Engineer: The target is a RelE/ParE family toxin from a type II toxin-antitoxin system of the Rhizobium/Agrobacterium group, paired with a 90-residue minibinder.

Target: MPYEVVRHPLVKSDLLNITIFIGEYAGYDLAEAKIEQIEKTLHSLTDFPHIGNRRDEIYKDLRIAISAEKAVICFTVNDETMSIFIVCISYAGADWQARVKERG

Starting design: KKKAKKIKIDAKEFLDFMSDYLDKHGLDDIKETIKEQVKKRPRSGSLSIEQILKIFDFFDERGEPRLAELFFRLVLRFLKKMHKRRKKKR

Predicted structure:
Amino acid sequence: MPYEVVRHPLVKSDLLNITIFIGEYAGYDLAEAKIEQIEKTLHSLTDFPHIGNRRDEIYKDLRIAISAEKAVICFTVNDETMSIFIVCISYAGADWQARVKERG
Amino acid sequence: KKKAKKIKIDAKEFLDFMSDYLDKHGLDDIKETIKEQVKKRPRSGSLSIEQILKIFDFFDERGEPRLAELFFRLVLRFLKKMHKRRKKKR
Repeated sequence: MPYEVVRHPLVKSDLLNITIFIGEYAGYDLAEAKIEQIEKTLHSLTDFPHIGNRRDEIYKDLRIAISAEKAVICFTVNDETMSIFIVCISYAGADWQARVKERG
Repeated sequence: KKKAKKIKIDAKEFLDFMSDYLDKHGLDDIKETIKEQVKKRPRSGSLSIEQILKIFDFFDERGEPRLAELFFRLVLRFLKKMHKRRKKKR
């Protein structure tokens, strides 16, 4: 039942920018905890690929899941290949729709 | 966009941190690669977030995702150390 999760190359930059955003405002201990929560959500997709809400109107097969209270994880699910593609991760109101359009 | 302007990292301090960590964990083989990528950056003596992200891109474009993950964690540990240093005063 496990799905394969693949991340867009720019997801690492998403995570770094989120880390710095939280770390500079509230401390890097909290930033580390929030990143860990996001990573756990990403890992959980291997077992629970259909969590979150569908937003097919934005991009075909797009799903949005919330992690760490304010992180929006944007991903697509392909049930035929049993794979998940993480398109982007935004935090605290960053414009995830524009990011999906650029990367998707 | 002015994201790179929020944080500037001293390049020598970052390299010393990376070298110390990689030496302690027996990862000397990637240490020279990281040093080369940092030194290819502009000569300002500081690193912006944009420049750090380009080092991530270097590892990802070469198909070395494990090194990109290690680099991310080292950057996080460095930022945490520098932030604690800024908050500790005597």

How does the binder sit?

Analyst: All structures and binding outcomes here are predictions, not measurements. The binder lies against a helical target surface, mainly through its helices 4 and 5. Its I7, I49, L53 and F72 cover a greasy patch around target L15, L16 and I20, while its L79, K80 and H83 meet target Y28. Salt bridges join binder D60 to target K12, binder K80 to target D29 and E32, and binder R86 to target E24.

Engineer: What happens with binder substitutions L53->G/F72->Y/L79->M/K80->G?

Analyst: Predicted affinity is lower, and the variant cannot be placed reliably. Glycines in helices 4 and 5 remove side chains that met target L16 and Y28, and may loosen both helices.

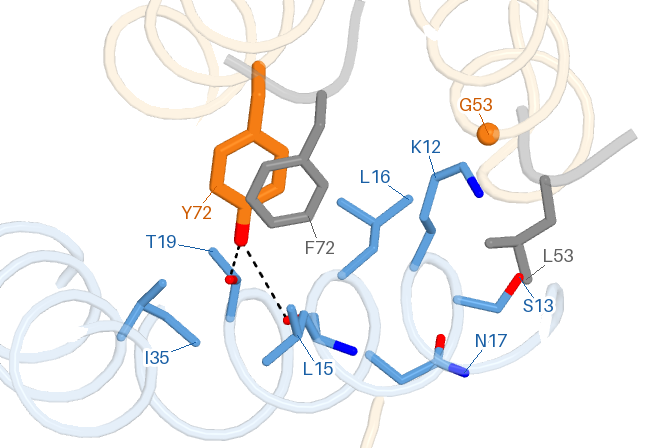
Binder F72->Y and L53->G near target L15 and L16, with old side chains gray, new ones orange and target residues blue. Here and below, any dashes link polar atoms that lie close in one sampled model; only those that persist from model to model count as bonds in the text.

Engineer: And D60->Y/V75->R/L79->F?

Analyst: Computed binding goes down sharply, with no dependable pose. Tyrosine cannot keep the salt bridge to target K12, and arginine brings charge to a helix 5 position that skimmed greasy target L16. Either could hurt.

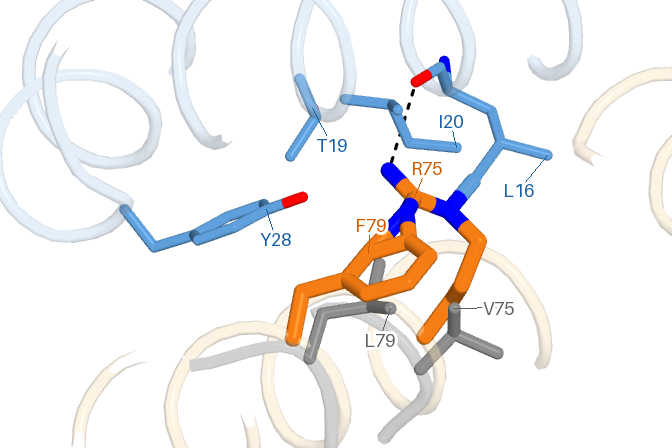
Binder L79->F and V75->R beside target L16, I20 and Y28.

Engineer: What about I7->V/I49->A/L53->I/K80->Y?

Analyst: Predicted affinity is much lower, and the placement is uncertain. The side chains covering target L16 and I20 shrink or change shape, and the lysine paired with target D29 and E32 disappears. Their effects cannot be separated.

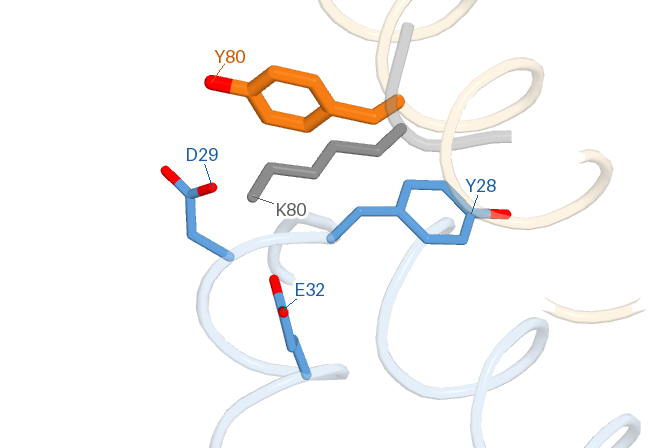
Binder K80->Y with target Y28, D29 and E32.

Engineer: How does L53->Y/F72->E/L79->Y/K84->L fare?

Analyst: Computed binding goes far down, again without a trustworthy pose. One plausible cost is putting glutamate where phenylalanine covered target L15 and L16, since burying a charge is expensive.

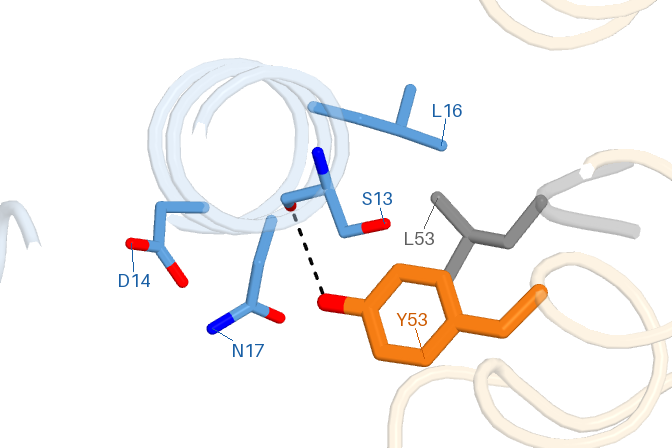
Binder L53->Y near target S13, L16 and N17.

Engineer: And F56->M alone?

Analyst: Predicted affinity is higher, making this the best design so far. In helix 4, phenylalanine only grazed target L16, whereas methionine lies against target K12. Binder L53 also gains K12, and binder I49 gains L16. The flexible chain probably lets the helix settle closer.

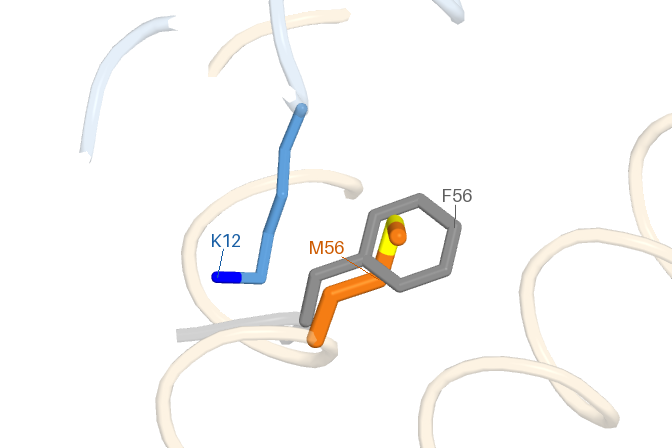
Binder F56->M beside target K12, with the old binder laid onto the new pose.

Engineer: Building on that, what does L53->V/D60->R/L76->V/R77->I do?

Analyst: Computed binding goes down. Valine at 53 keeps target S13 but loses K12 and L16, and arginine at 60 confronts K12 with a like charge. Both look costly. V76 moves from target E32 to T19, while position 77 stays clear.

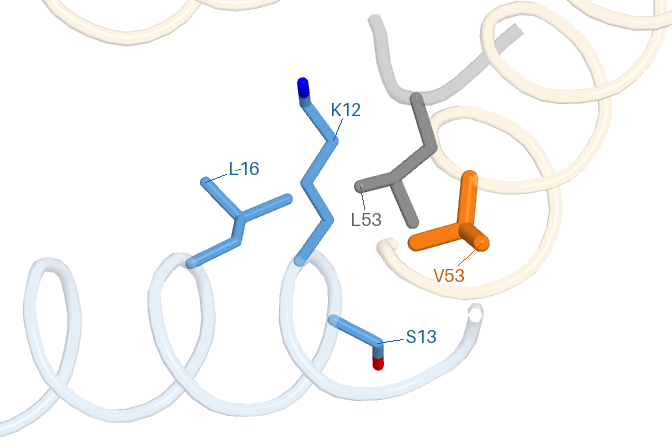
Binder L53->V with target K12, S13 and L16.

Engineer: What about just L79->I?

Analyst: Predicted affinity is far lower. Isoleucine still meets target Y28, but binder L76 loses target E32. Branching next to the backbone may disturb how helix 5 sits, though the contacts hardly explain so large a drop.

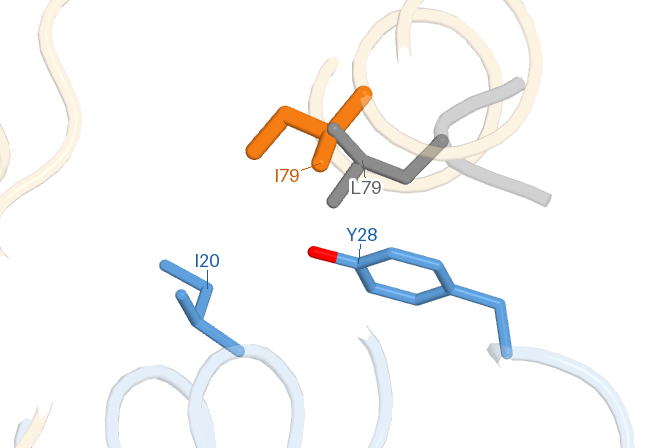
Binder L79->I near target I20 and Y28.

Engineer: And L76->F/K80->V/H83->T?

Analyst: Computed binding goes down steeply, and no reliable pose emerges. This reshapes the helix 5 face against target Y28 and removes the charge paired with target D29 and E32, both possible causes.

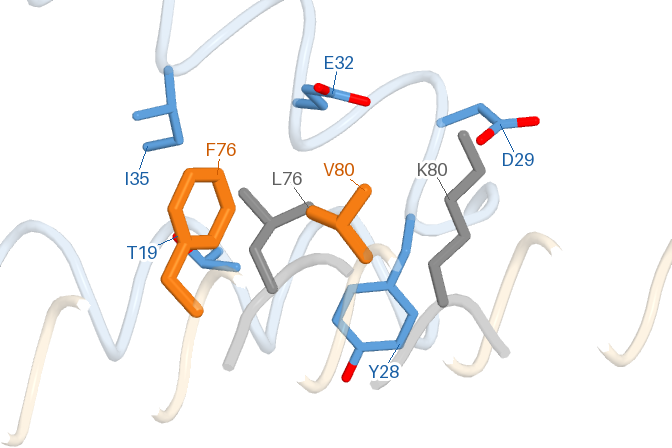
Binder L76->F and K80->V near target Y28, D29 and E32.

Engineer: What comes of I49->V/L79->E/K80->S?

Analyst: Predicted affinity is much lower, with the pose in doubt. Adding an acid and removing a base probably suits the target's acidic E24, D29 and E32 poorly.

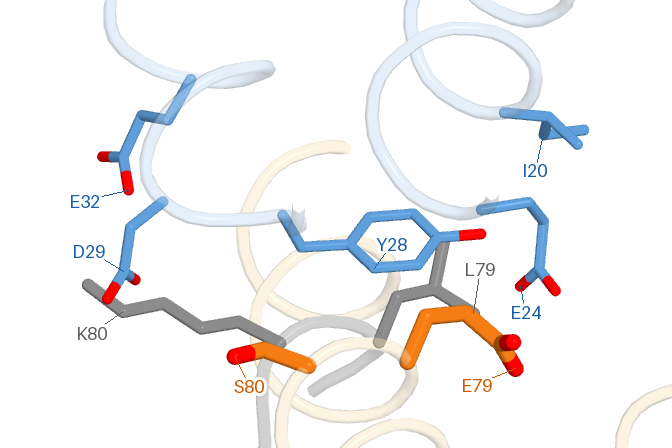
Binder K80->S and L79->E near target E24, Y28, D29 and E32.

Engineer: And D60->T/K80->G/K84->P?

Analyst: Computed binding goes down heavily. T60 merely brushes target K12, and G80 target Y28 and D29, so their salt bridges vanish. Binder H83 and R86 also let go of target E24, perhaps because glycine and proline destabilize helix 5.

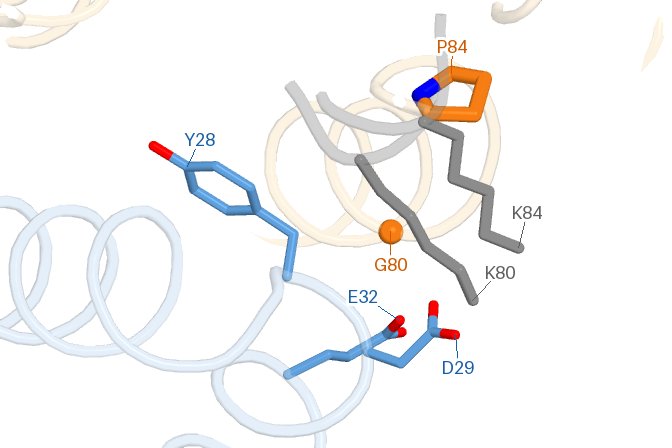
Binder K80->G and K84->P near target Y28, D29 and E32.

Engineer: What does L79->E do by itself?

Analyst: Predicted affinity is far lower. Glutamate still reaches target Y28 but sits near target E24, suggesting repulsion. Since uncharged isoleucine also fares badly, leucine's shape probably matters too.

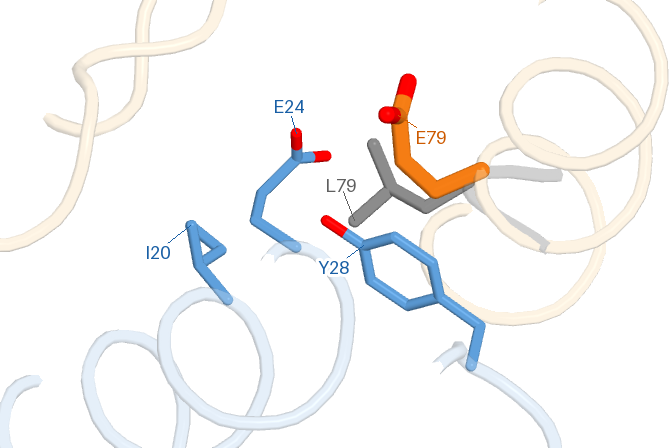
Binder L79->E with target I20, E24 and Y28.

Engineer: How about K1->N/I49->A/P65->Q?

Analyst: Computed binding goes up, and this becomes the best design so far. The terminal lysine had no lasting contact, but asparagine hydrogen-bonds to the target's N17 backbone and meets its F21. Alanine at 49 largely withdraws from target L16 and I20, while binder A4 gains I20. Q65 stays off the target. The smaller alanine may make room for the binder's N-terminus, but no substitution is isolated.

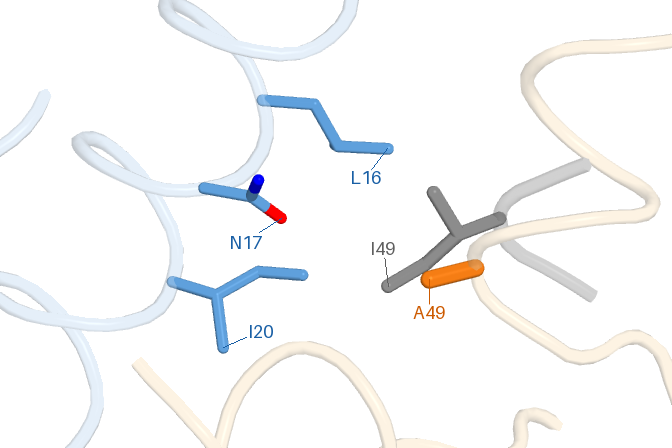
Binder I49->A near target L16, N17 and I20.

Engineer: From there, A4->E/L53->R/L79->M/K84->S?

Analyst: Predicted affinity is much lower. In helix 1, E4 loses alanine's contacts with target N17 and I20, and R53 keeps only target S13. Charges probably suit this greasy region badly. M79 adds target I20, while S84 leaves target D29.

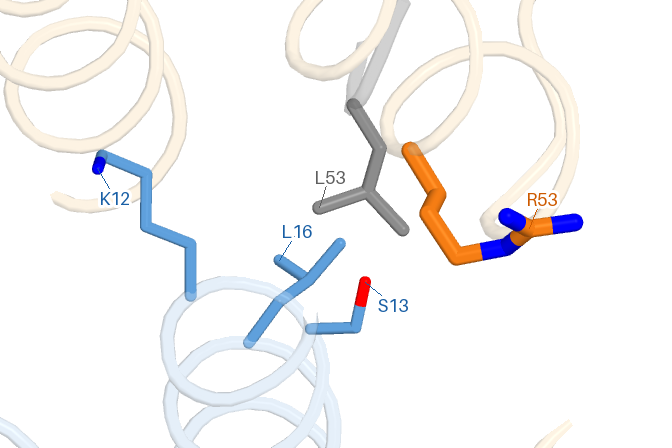
Binder L53->R with target K12, S13 and L16.

Engineer: And I7->L/L15->I/T33->P/L76->R?

Analyst: Predicted affinity is higher, so all these carry forward in the best design so far. R76 in helix 5 keeps leucine's contact with target T19, adds I35, and takes over the E32 salt bridge from binder K80. Loop residue L7 keeps target I20 but drops E24, while binder I15 and P33 lie off the interface. Arginine, with its long stem and charged tip, is a plausible but unproven source of the gain.

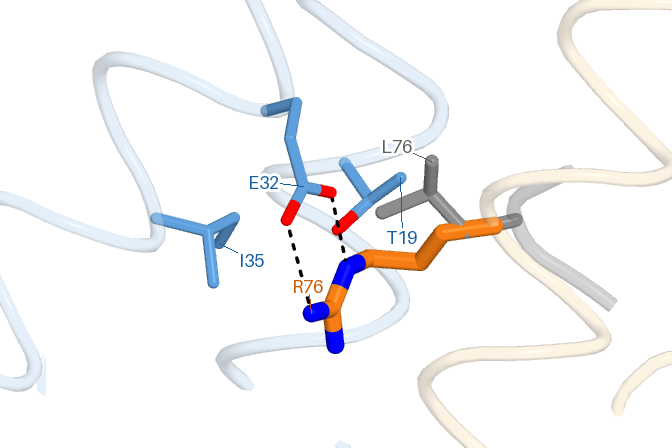
Binder L76->R with target T19, E32 and I35.

Engineer: Then what about R76->H?

Analyst: Computed binding goes down. Histidine touches target T19, Y28, A31 and E32 and hydrogen-bonds to the Y28 backbone, but loses I35 and the salt bridge. Reach and charge seem to outweigh those new contacts.

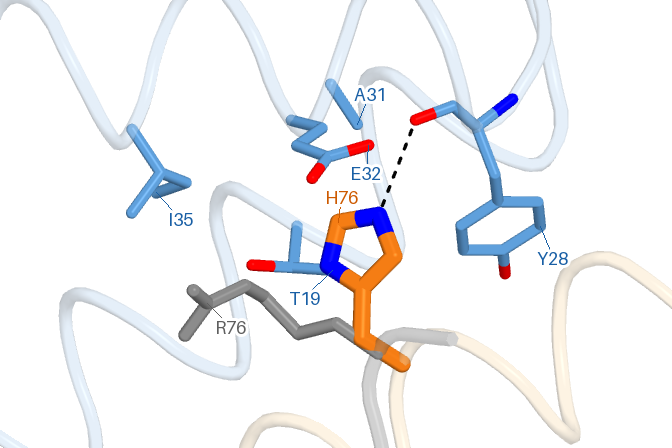
Binder R76->H among target T19, Y28, A31, E32 and I35.

Engineer: And D60->E/F72->H/H83->F?

Analyst: Predicted affinity is far lower, which the contacts do not explain. E60 still pairs with target K12, H72 stays on target L15 and L16, and F83 extends from target Y28 to E24 and G27. Burying polar histidine against leucines might contribute.

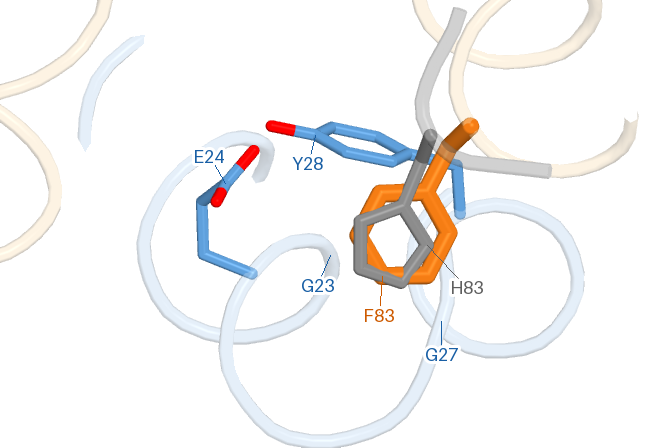
Binder H83->F near target E24, G27 and Y28.

Engineer: What about L7->F/L79->Y/K80->E?

Analyst: Computed binding goes down sharply. The new rings keep target I20 and Y28, respectively, but E80 meets target D29 with acid against acid, ending that salt bridge. Binder R86 also loses target E24. The charge reversal is a likely contributor.

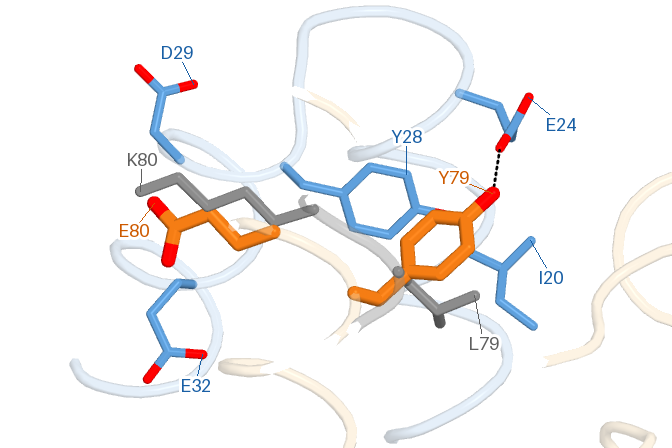
Binder K80->E and L79->Y near target E24, Y28 and D29.

Engineer: And D57->S?

Analyst: Predicted affinity is about the same, so the aspartate stays. Serine gives up a salt bridge from helix 4 to target K12, which may be dispensable because binder D60 also pairs with that lysine.

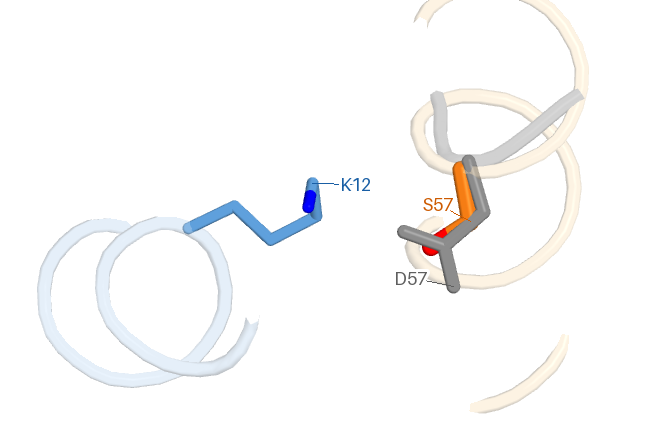
Binder D57->S beside target K12.

Engineer: What does K3->P do?

Analyst: Computed binding is essentially unchanged, and the lysine is kept. This helix 1 position trades target E24 and Y25 for I20 and F21, while binder A4 gains target L16 and a backbone hydrogen bond to N17. Gains and losses appear to cancel.

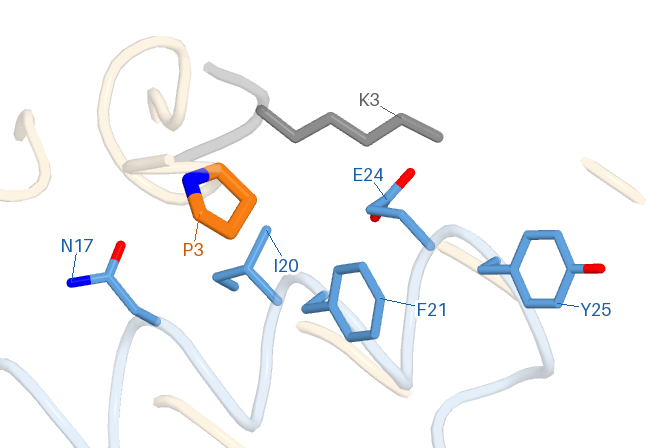
Binder K3->P near target I20, F21, E24 and Y25.

Engineer: Which design comes out best overall?

Analyst: The one carrying K1->N/I7->L/L15->I/T33->P/I49->A/F56->M/P65->Q/L76->R. Its predicted affinity is far higher than the starting design's, and its modelled interface is confident.

Final design: NKKAKKLKIDAKEFIDFMSDYLDKHGLDDIKEPIKEQVKKRPRSGSLSAEQILKIMDFFDERGEQRLAELFFRLVRRFLKKMHKRRKKKR

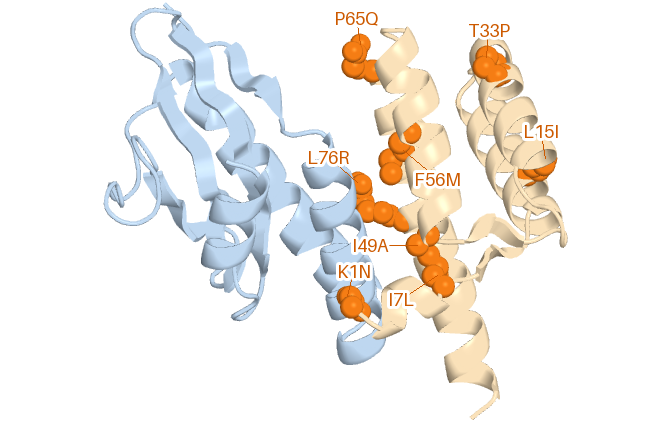
The final complex, with the target pale blue, the binder pale orange and side chains that differ from the start as orange spheres.

Engineer: So what does this target want from a binder?

Analyst: The predictions favor nonpolar cover for the target's L15, L16 and I20, supplied by binder A4, L7, L53 and F72, with N1 bonding to the target's N17 backbone. Target K12 suits flexible methionine at binder 56 and a nearby acid such as D60, while D57 is expendable. Target Y28 is held by binder L79, K80 and H83, with leucine clearly preferred at 79 over isoleucine or glutamate. The target's acidic E32, D29 and E24 suit long positive side chains: binder R76, K80 and R86.

The predictions discourage acids at 79 or 80, positive charge facing target K12, polar groups on the greasy patch, and glycine or proline along the contact faces of helices 4 and 5. Much of that rests on combined substitutions, so the firmest computed preferences are binder M56, R76 and L79, each compared singly.